The target was a cupin domain-containing protein from the Terrabacteria group.

Target sequence: MAESDPAHLVRPQDRVPGEPTSGITREQAFAVDGMWAGHASTDAGAMSGWHHHGDYDSCIYVVSGMLRMESGPGGKLVADAAEGDFVFVPKGAIHREGNPGDAESHLVVVRAGEGPAVINVDGPAGEQ

Starting minibinder sequence: SEEKKKRLLEKVLKYMKKVVEEVKKLIKENLSPKGWKLLSIFPVINYNEESGKVVVELFIYLRNPKGKLVPIVFKFIFDENGNLLEVKRE

Co-folded model of the target and the binder:
């Protein structure tokens, strides 16, 4: 049996840039089979476009500041999360996220799944 | 239609998975022996409702032998049937 790699540390300066979004700095800490983990910082008032993560489930922990998550039909389901909250985004769920606060926010993002993780779309999930 | 859109995206995603694996192989075979390191590679999929076209931006982040971050972005343009029309470097 080959020995497994040891635990390893990624410091903030060693993170790798993620997908560019105006007002949101996304950074990868780890990408391994079945899991991606990273950090996002979001300028006050910034909001992403509509997207989903394909076959990834996403778990978000609010380290500091605020997170607004918009999802569901017509984008009408709004979750405002604060420091200490978790937000879960299931596979294929169209959403957008932003910072409704007046200070920079910081999030940990973990994704579990496979395939391409970012699919941008023109608008929210359809209404029925 | 939503079903046509889903099938198109599935076809594009399957294609891009192969591209990512080929790029990883090429980097391992041709750049890694020269001291380069692949830090990350990921596609960002953009679907246009008006044209039905899909544009994929493939982000590649490398560290060169001197330790500097080198970003490379390729744009893949697919028609409404999932056929690749163009590949260009940003």
């Amino acid at each position: 049996m080959a020995e497994s790699d040891p635990a390893h540390l990624v410091r903030p300066q060693d993170r790798v840039p993620g997908e560019p979004t105006s007002g949101i700095t996304r950074e990868q800490a780890f990408a391994v089979d079945g899991m991606w983990a990273g950090h996002a910082s979001t300028d006050a008032g910034a909001m992403s476009g509509w997207h989903h993560h394909g076959d990834y489930d996403s778990c978000i922990y609010v380290v500091s500041g605020m997170l607004r998550m918009e999802s569901g039909p017509g984008g009408k389901l709004v979750a405002d999360a604060a420091e200490g909250d978790f937000v879960f985004v299931p596979k294929g769920a169209i959403h957008r996220e932003g910072n409704p606060g007046d200070a920079e926010s910081h999030l940990v993002v973990v994704r579990a799944g496979e395939g391409p993780a970012v699919i941008n779309v023109d608008g929210p999930a359809g209404e029925q | 239609s939503e079903e046509k859109k889903k099938r198109l995206l599935e076809k594009v995603l399957k294609y891009m998975k192969k591209v990512v694996e080929e790029v990883k192989k090429l980097i391992k075979e041709n750049l890694s022996p020269k001291g380069w390191k692949l830090l990350s590679i990921f596609p960002v999929i953009n679907y246009n409702e008006e044209s039905g076209k899909v544009v994929v931006e493939l982000f590649i982040y490398l560290r060169n032998p001197k330790g500097k971050l080198v970003p490379i972005v390729f744009k893949f343009i697919f028609d409404e049937n999932g056929n690749l029309l163009e590949v260009k470097r940003e």

All structures and changes in binding described here were predicted by computation, not measured.

The first step, V44H with Y61F, was predicted to weaken binding. On the binder's first strand, H44 extended valine's contact with target V118 to target E19 and P20, while F61 on the second strand kept target P17 but lost V16. Binder Y47 and E49 also lost backbone hydrogen bonds to target N120 and D122, so the bulkier histidine may have disturbed the strand's alignment. The starting design remained the incumbent.

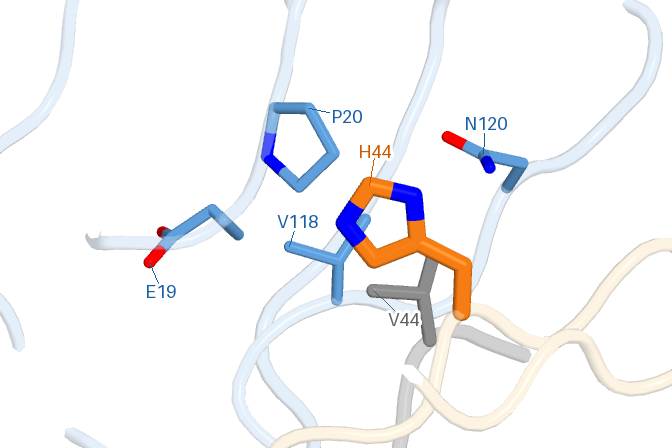
V44H near target E19, P20, V118 and N120, with the old side chain gray, the new one orange and target residues blue. These views use one predicted model apiece and draw its polar contacts as dashes; the text goes by what most predictions agree on, which may be fewer bonds.

The computed effect of S40T with Y47L, both on the first strand, was favorable. Serine had only grazed the target, whereas T40 rested against target V16 and hydrogen-bonded to target Q28. L47 preserved the backbone pairing with target N120 and added a nonpolar contact with target I119. Either gain could have contributed, and both swaps entered the incumbent.

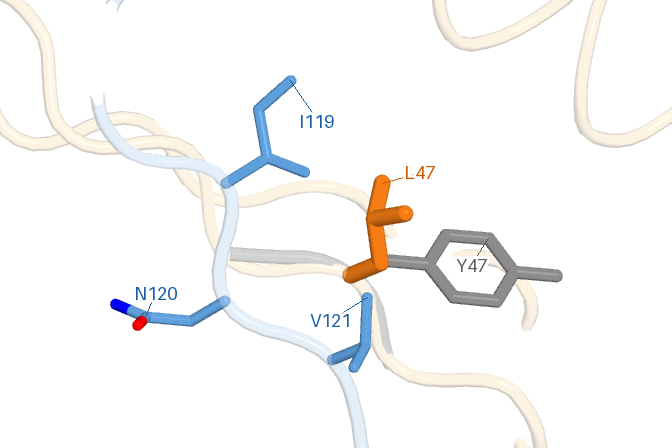
Y47L beside target I119, N120 and V121.

Taken together, N46S and E49S appeared binding-neutral in the model and were not kept. S46 retained the first strand's hydrogen bond to target N120. In the following loop, S49 kept the backbone bond to target D122 and traded a nearby like charge for a further hydrogen bond, to no evident benefit.

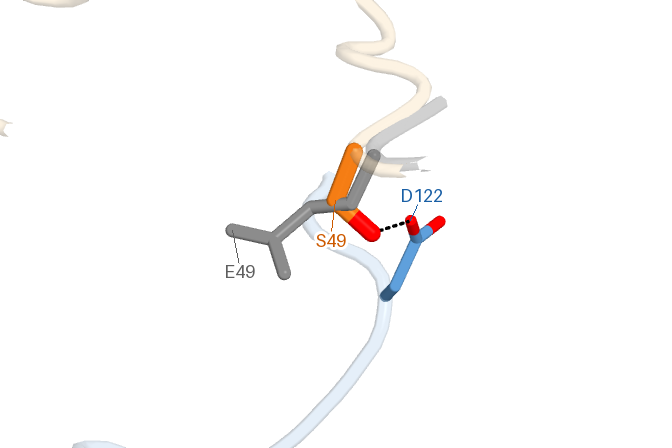
E49S beside target D122.

For F42T with F59E, the prediction was much weaker binding. F42 on the first strand had lain against target G18 and E19, but threonine made no lasting contact. On the second strand, E59 gave up the ring's contact with target P20 and brought a negative charge near target E19. Lost packing and repulsion probably outweighed a new salt bridge between binder K17 and target E114.

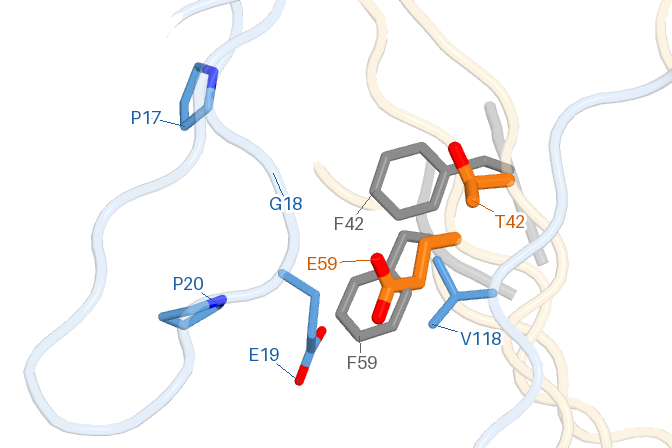
F42T and F59E with target P17, G18, E19, P20 and V118.

The L13F and I45Y variant outperformed the incumbent in predicted binding. On the first helix, F13 reached target G115 as well as P116. On the first strand, Y45 added target P116 while retaining the I119 contact and backbone pairing with target V118 and N120. Aromatic rings suit the flat surfaces of proline and glycine, which may explain the gain despite binder T40 losing its bond to target Q28. Both swaps were carried forward.

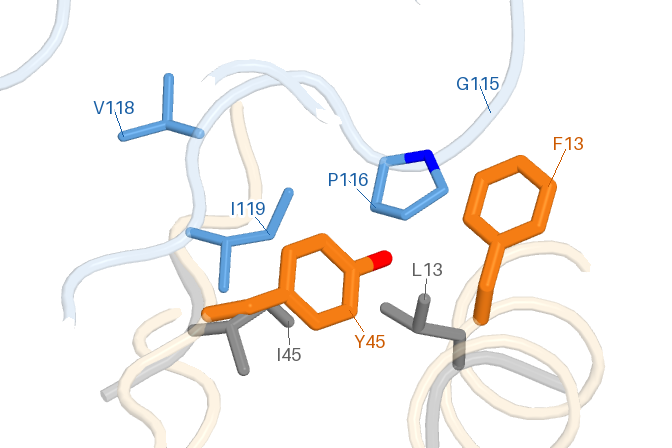
I45Y and L13F with target G115, P116, V118 and I119.

Modelling Y45L with L47Y suggested poorer binding. L45 touched the same target residues as tyrosine had, and both positions kept their backbone hydrogen bonds. Only binder E49's packing against target D122 was lost, leaving the decline largely unexplained.

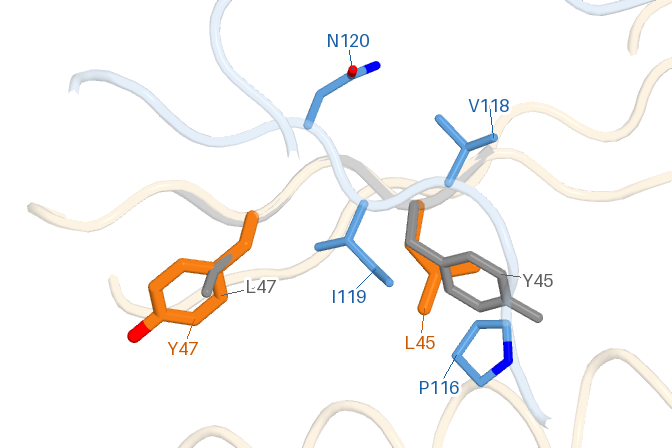
Y45L and L47Y with target P116, V118, I119 and N120.

The predicted effect of L9F with E49V was detrimental. On the first helix, F9 added target P116 to leucine's contact with I119, while V49 kept the backbone bond to target D122 but no longer packed against it. Another ring near P116 thus brought no net benefit in this pairing.

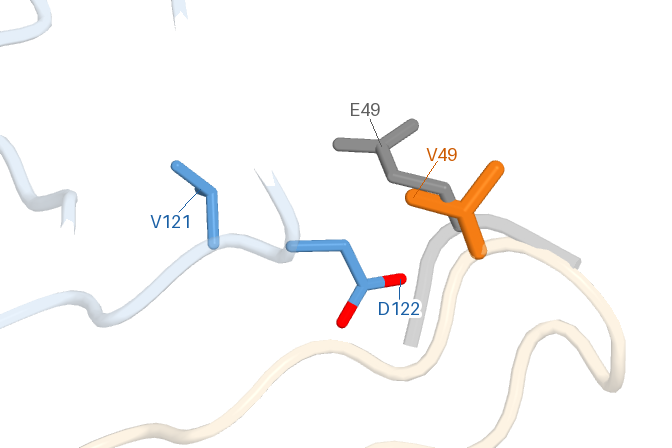
E49V beside target V121 and D122.

In combination, F13L and Y45V appeared to disfavor binding in the model. L13 lost target G115, and V45 lost target P116 while keeping its backbone pairing. Binder P43 picked up P116 and binder T40 regained its bond to target Q28, but these apparently could not make up for the smaller side chains.

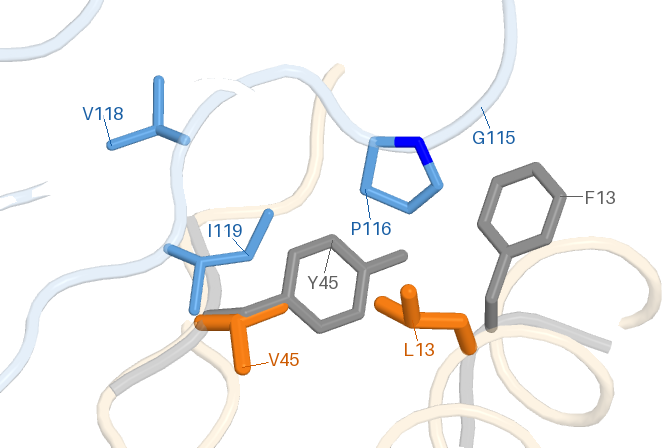
Y45V and F13L with target G115, P116, V118 and I119.

The next step, Y45L with L47Q, left predicted binding about the same and was not adopted. L45 still covered target P116 and I119, and both positions stayed paired with the target backbone. Because Y45L had fared worse alongside L47Y, the comparison pointed to tyrosine at binder position 47 as the earlier liability, and suggested that position 45 need not be aromatic.

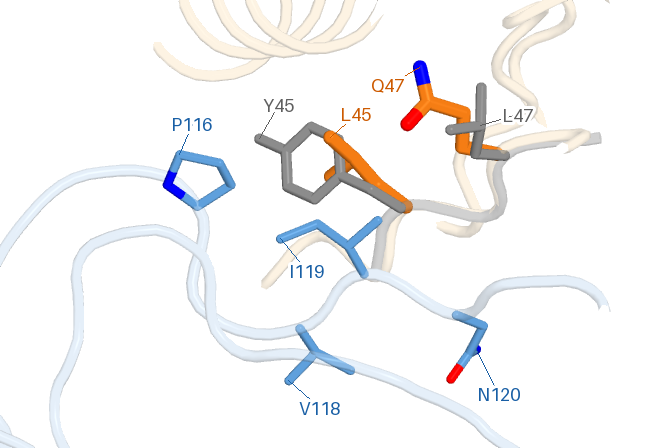
Y45L and L47Q with target P116, V118, I119 and N120.

The F42L and E49M variant paralleled the incumbent in computed binding and did not replace it. F42 by then contacted target E19, W36 and V118, whereas leucine met only target G18. M49 kept both the packing and the backbone bond at target D122 and added V121, so a loss and a gain may have cancelled.

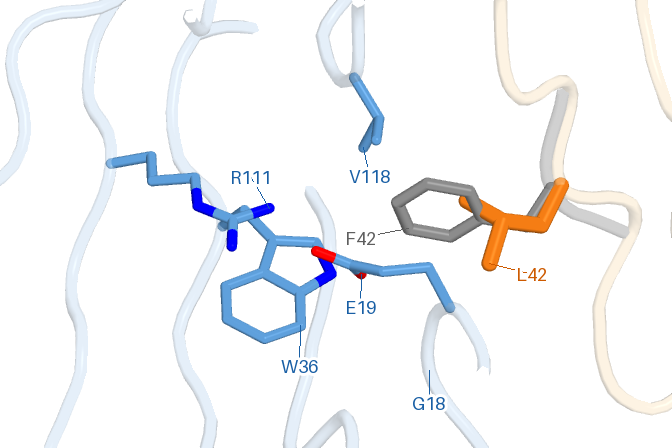
F42L with target G18, E19, W36, R111 and V118.

Calculations on T40D with F42K suggested weaker binding. D40 only brushed target V16, and K42 exchanged the ring's contacts for a hydrogen bond to target Q28. Binder F13 also shifted from target G115 toward I119. Charged side chains seemed poor substitutes beside the nonpolar surfaces of target V16, W36 and V118.

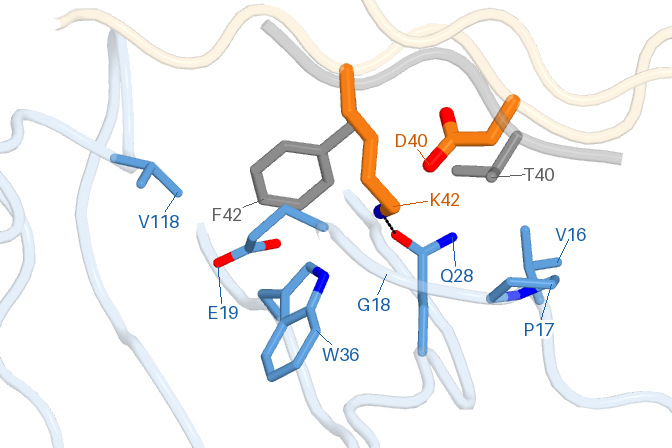
F42K and T40D with target V16, P17, G18, E19, Q28, W36 and V118.

The modelled effect of V44S with F59L was strongly detrimental. S44 still touched target V118 and L59 still touched target P20, so the contacts did not explain the size of the drop. Less buried nonpolar surface, or serine's weaker preference for strands, may have contributed.

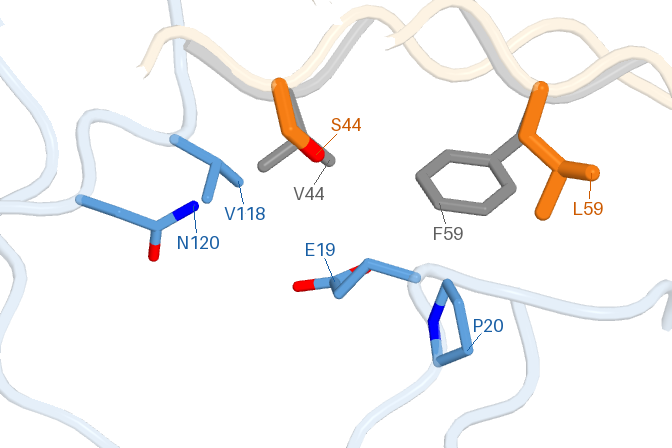
V44S and F59L with target E19, P20, V118 and N120.

Together, F13L and N48D were predicted to disfavor binding heavily. L13 again lost target G115. At the end of the first strand, asparagine had scarcely reached target D122, and aspartate placed a like charge near it. Small gains at binder T40, L47 and Y61 evidently did not compensate.

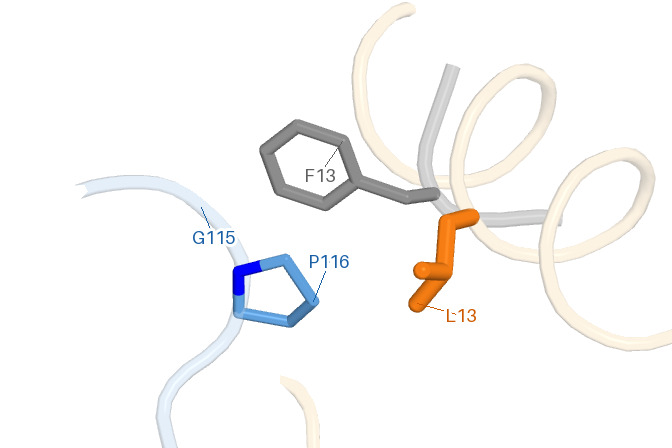
F13L beside target G115 and P116.

Pairing V44D with Y45F reduced predicted binding. D44 left target V118 and hydrogen-bonded to target N120, while F45 preserved tyrosine's contacts and added a backbone bond to N120. The likelier cause was the exchange of a nonpolar valine for an acid, close to target E19.

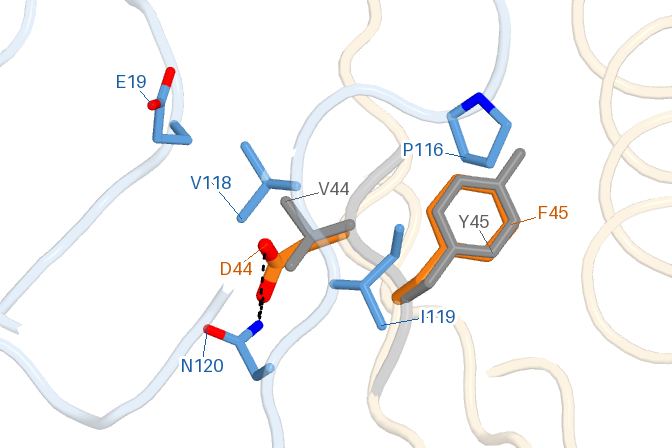
Y45F and V44D with target E19, P116, V118, I119 and N120.

The V44Y and E49L variant fell far below the incumbent in predicted binding. The model could not place the binder reliably, so no new contacts could be assigned. Since binder position 49 had accepted varied side chains, a large ring in place of valine against target V118 was the more plausible problem.

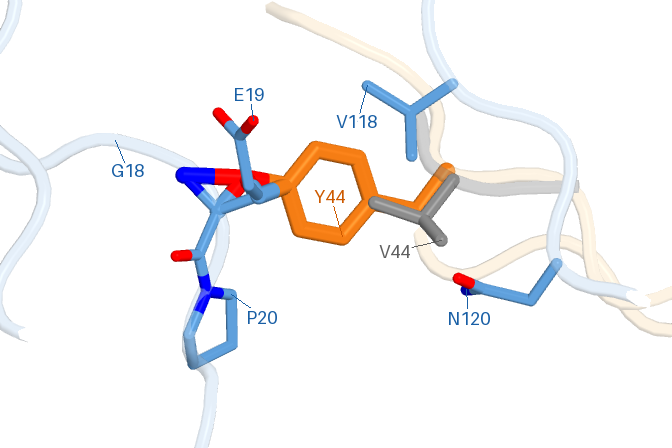
V44Y with target G18, E19, P20, V118 and N120.

Modelling E49D with Y61P suggested essentially unchanged binding, and the incumbent stayed. D49 kept the backbone bond to target D122, though with a like charge nearby, and P61 still met target P17. Binder L47 regained target I119. Tyrosine at binder position 61 therefore seemed dispensable, although proline ordinarily disrupts strands.

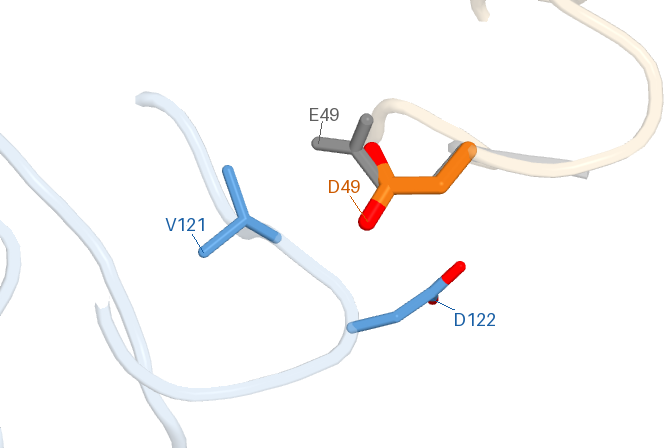
E49D beside target V121 and D122.

The computed effect of F13I with T40Y was markedly unfavorable. I13 held target P116 but lost G115. Y40 moved off target V16 to lie against Q28 and W36, hydrogen-bonding to the latter. These new contacts apparently did not replace those given up, though the cost could not be assigned to either swap.

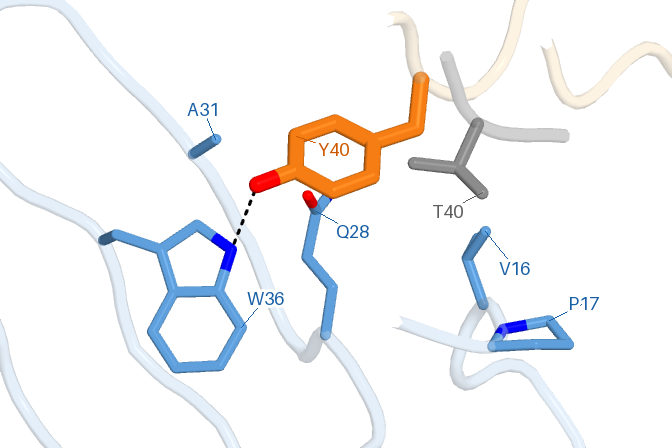
T40Y with target V16, P17, Q28, A31 and W36.

Combined, V44P and N46K appeared to disfavor binding severely in the model, which found no dependable arrangement of the complex. The original residues had contacted target V118 and N120. Proline lacks a backbone amide hydrogen and may have distorted the pairing strand, while lysine may have been too long to reproduce asparagine's hydrogen bond.

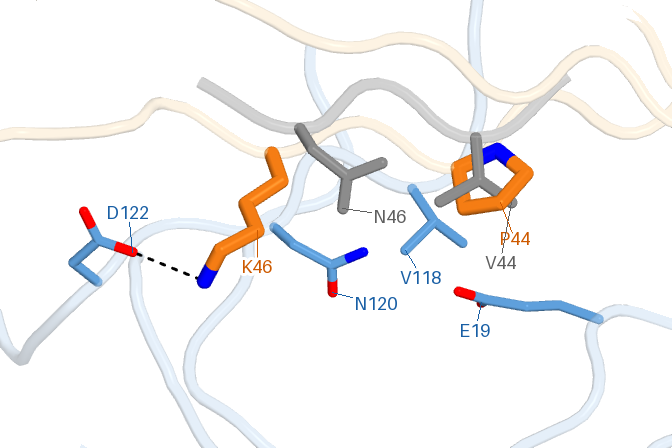
V44P and N46K with target E19, V118, N120 and D122.

With F13L and L47H, predicted binding dropped sharply. L13 once more lost target G115, and H47 lost the backbone pairing with target N120, remaining only loosely near it. Binder E49 also came into like-charge proximity with target D122, suggesting that this end of the strand had shifted.

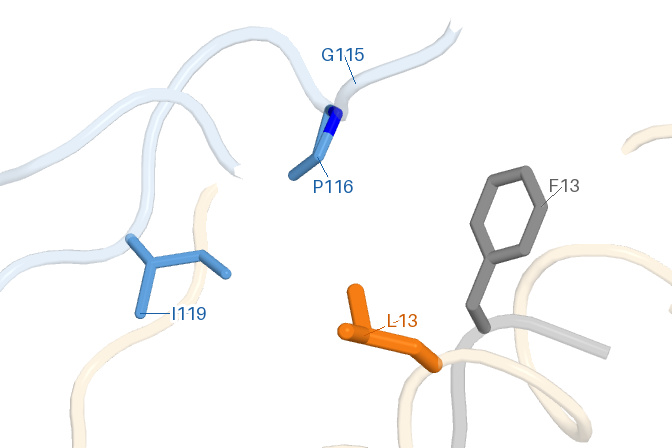
F13L with target G115, P116 and I119.

The best design overall carried L13F, S40T, I45Y and Y47L. Its predicted binding was far better than that of the starting design, and its interface was modelled with confidence.

Final sequence: SEEKKKRLLEKVFKYMKKVVEEVKKLIKENLSPKGWKLLTIFPVYNLNEESGKVVVELFIYLRNPKGKLVPIVFKFIFDENGNLLEVKRE

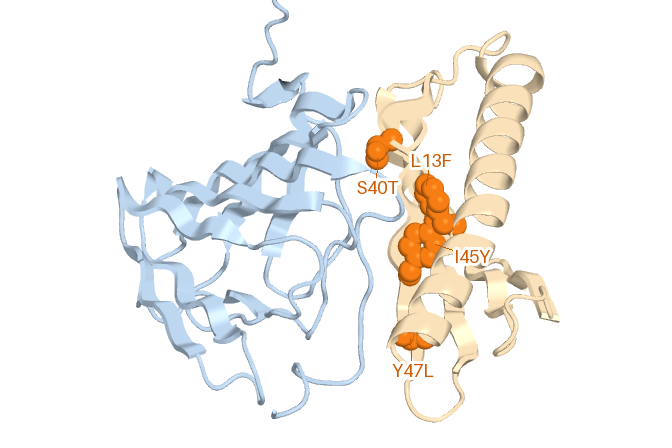
The final complex, with the target pale blue, the binder pale orange and side chains that differ from the start shown as orange spheres.

The predictions favored a binder whose first strand paired, through positions 45 and 47, with the backbone of target V118 and N120. Along that strand, they favored a compact nonpolar valine at 44, a short hydrogen-bonding side chain at 46, and leucine or glutamine at 47. Tyrosine or leucine at 45, with phenylalanine at 13 and leucine at 9, covered target G115, P116 and I119. On the other side, binder L39 and T40 met target V16, F59 met target P20, and a nonpolar residue at 42, phenylalanine in the best design, lay near target E19, W36 and V118. Binder positions 61 and 69 contacted target P17, and both 61 and 49 seemed comparatively tolerant.

The predictions argued against acids near target E19 or D122 at binder positions 44, 48 and 59, charges at 40 and 42, and rings at 47. Every variant that replaced binder F13, V44 or F59 also lost ground. Because all swaps were made in pairs, these preferences remained inferences about individual positions.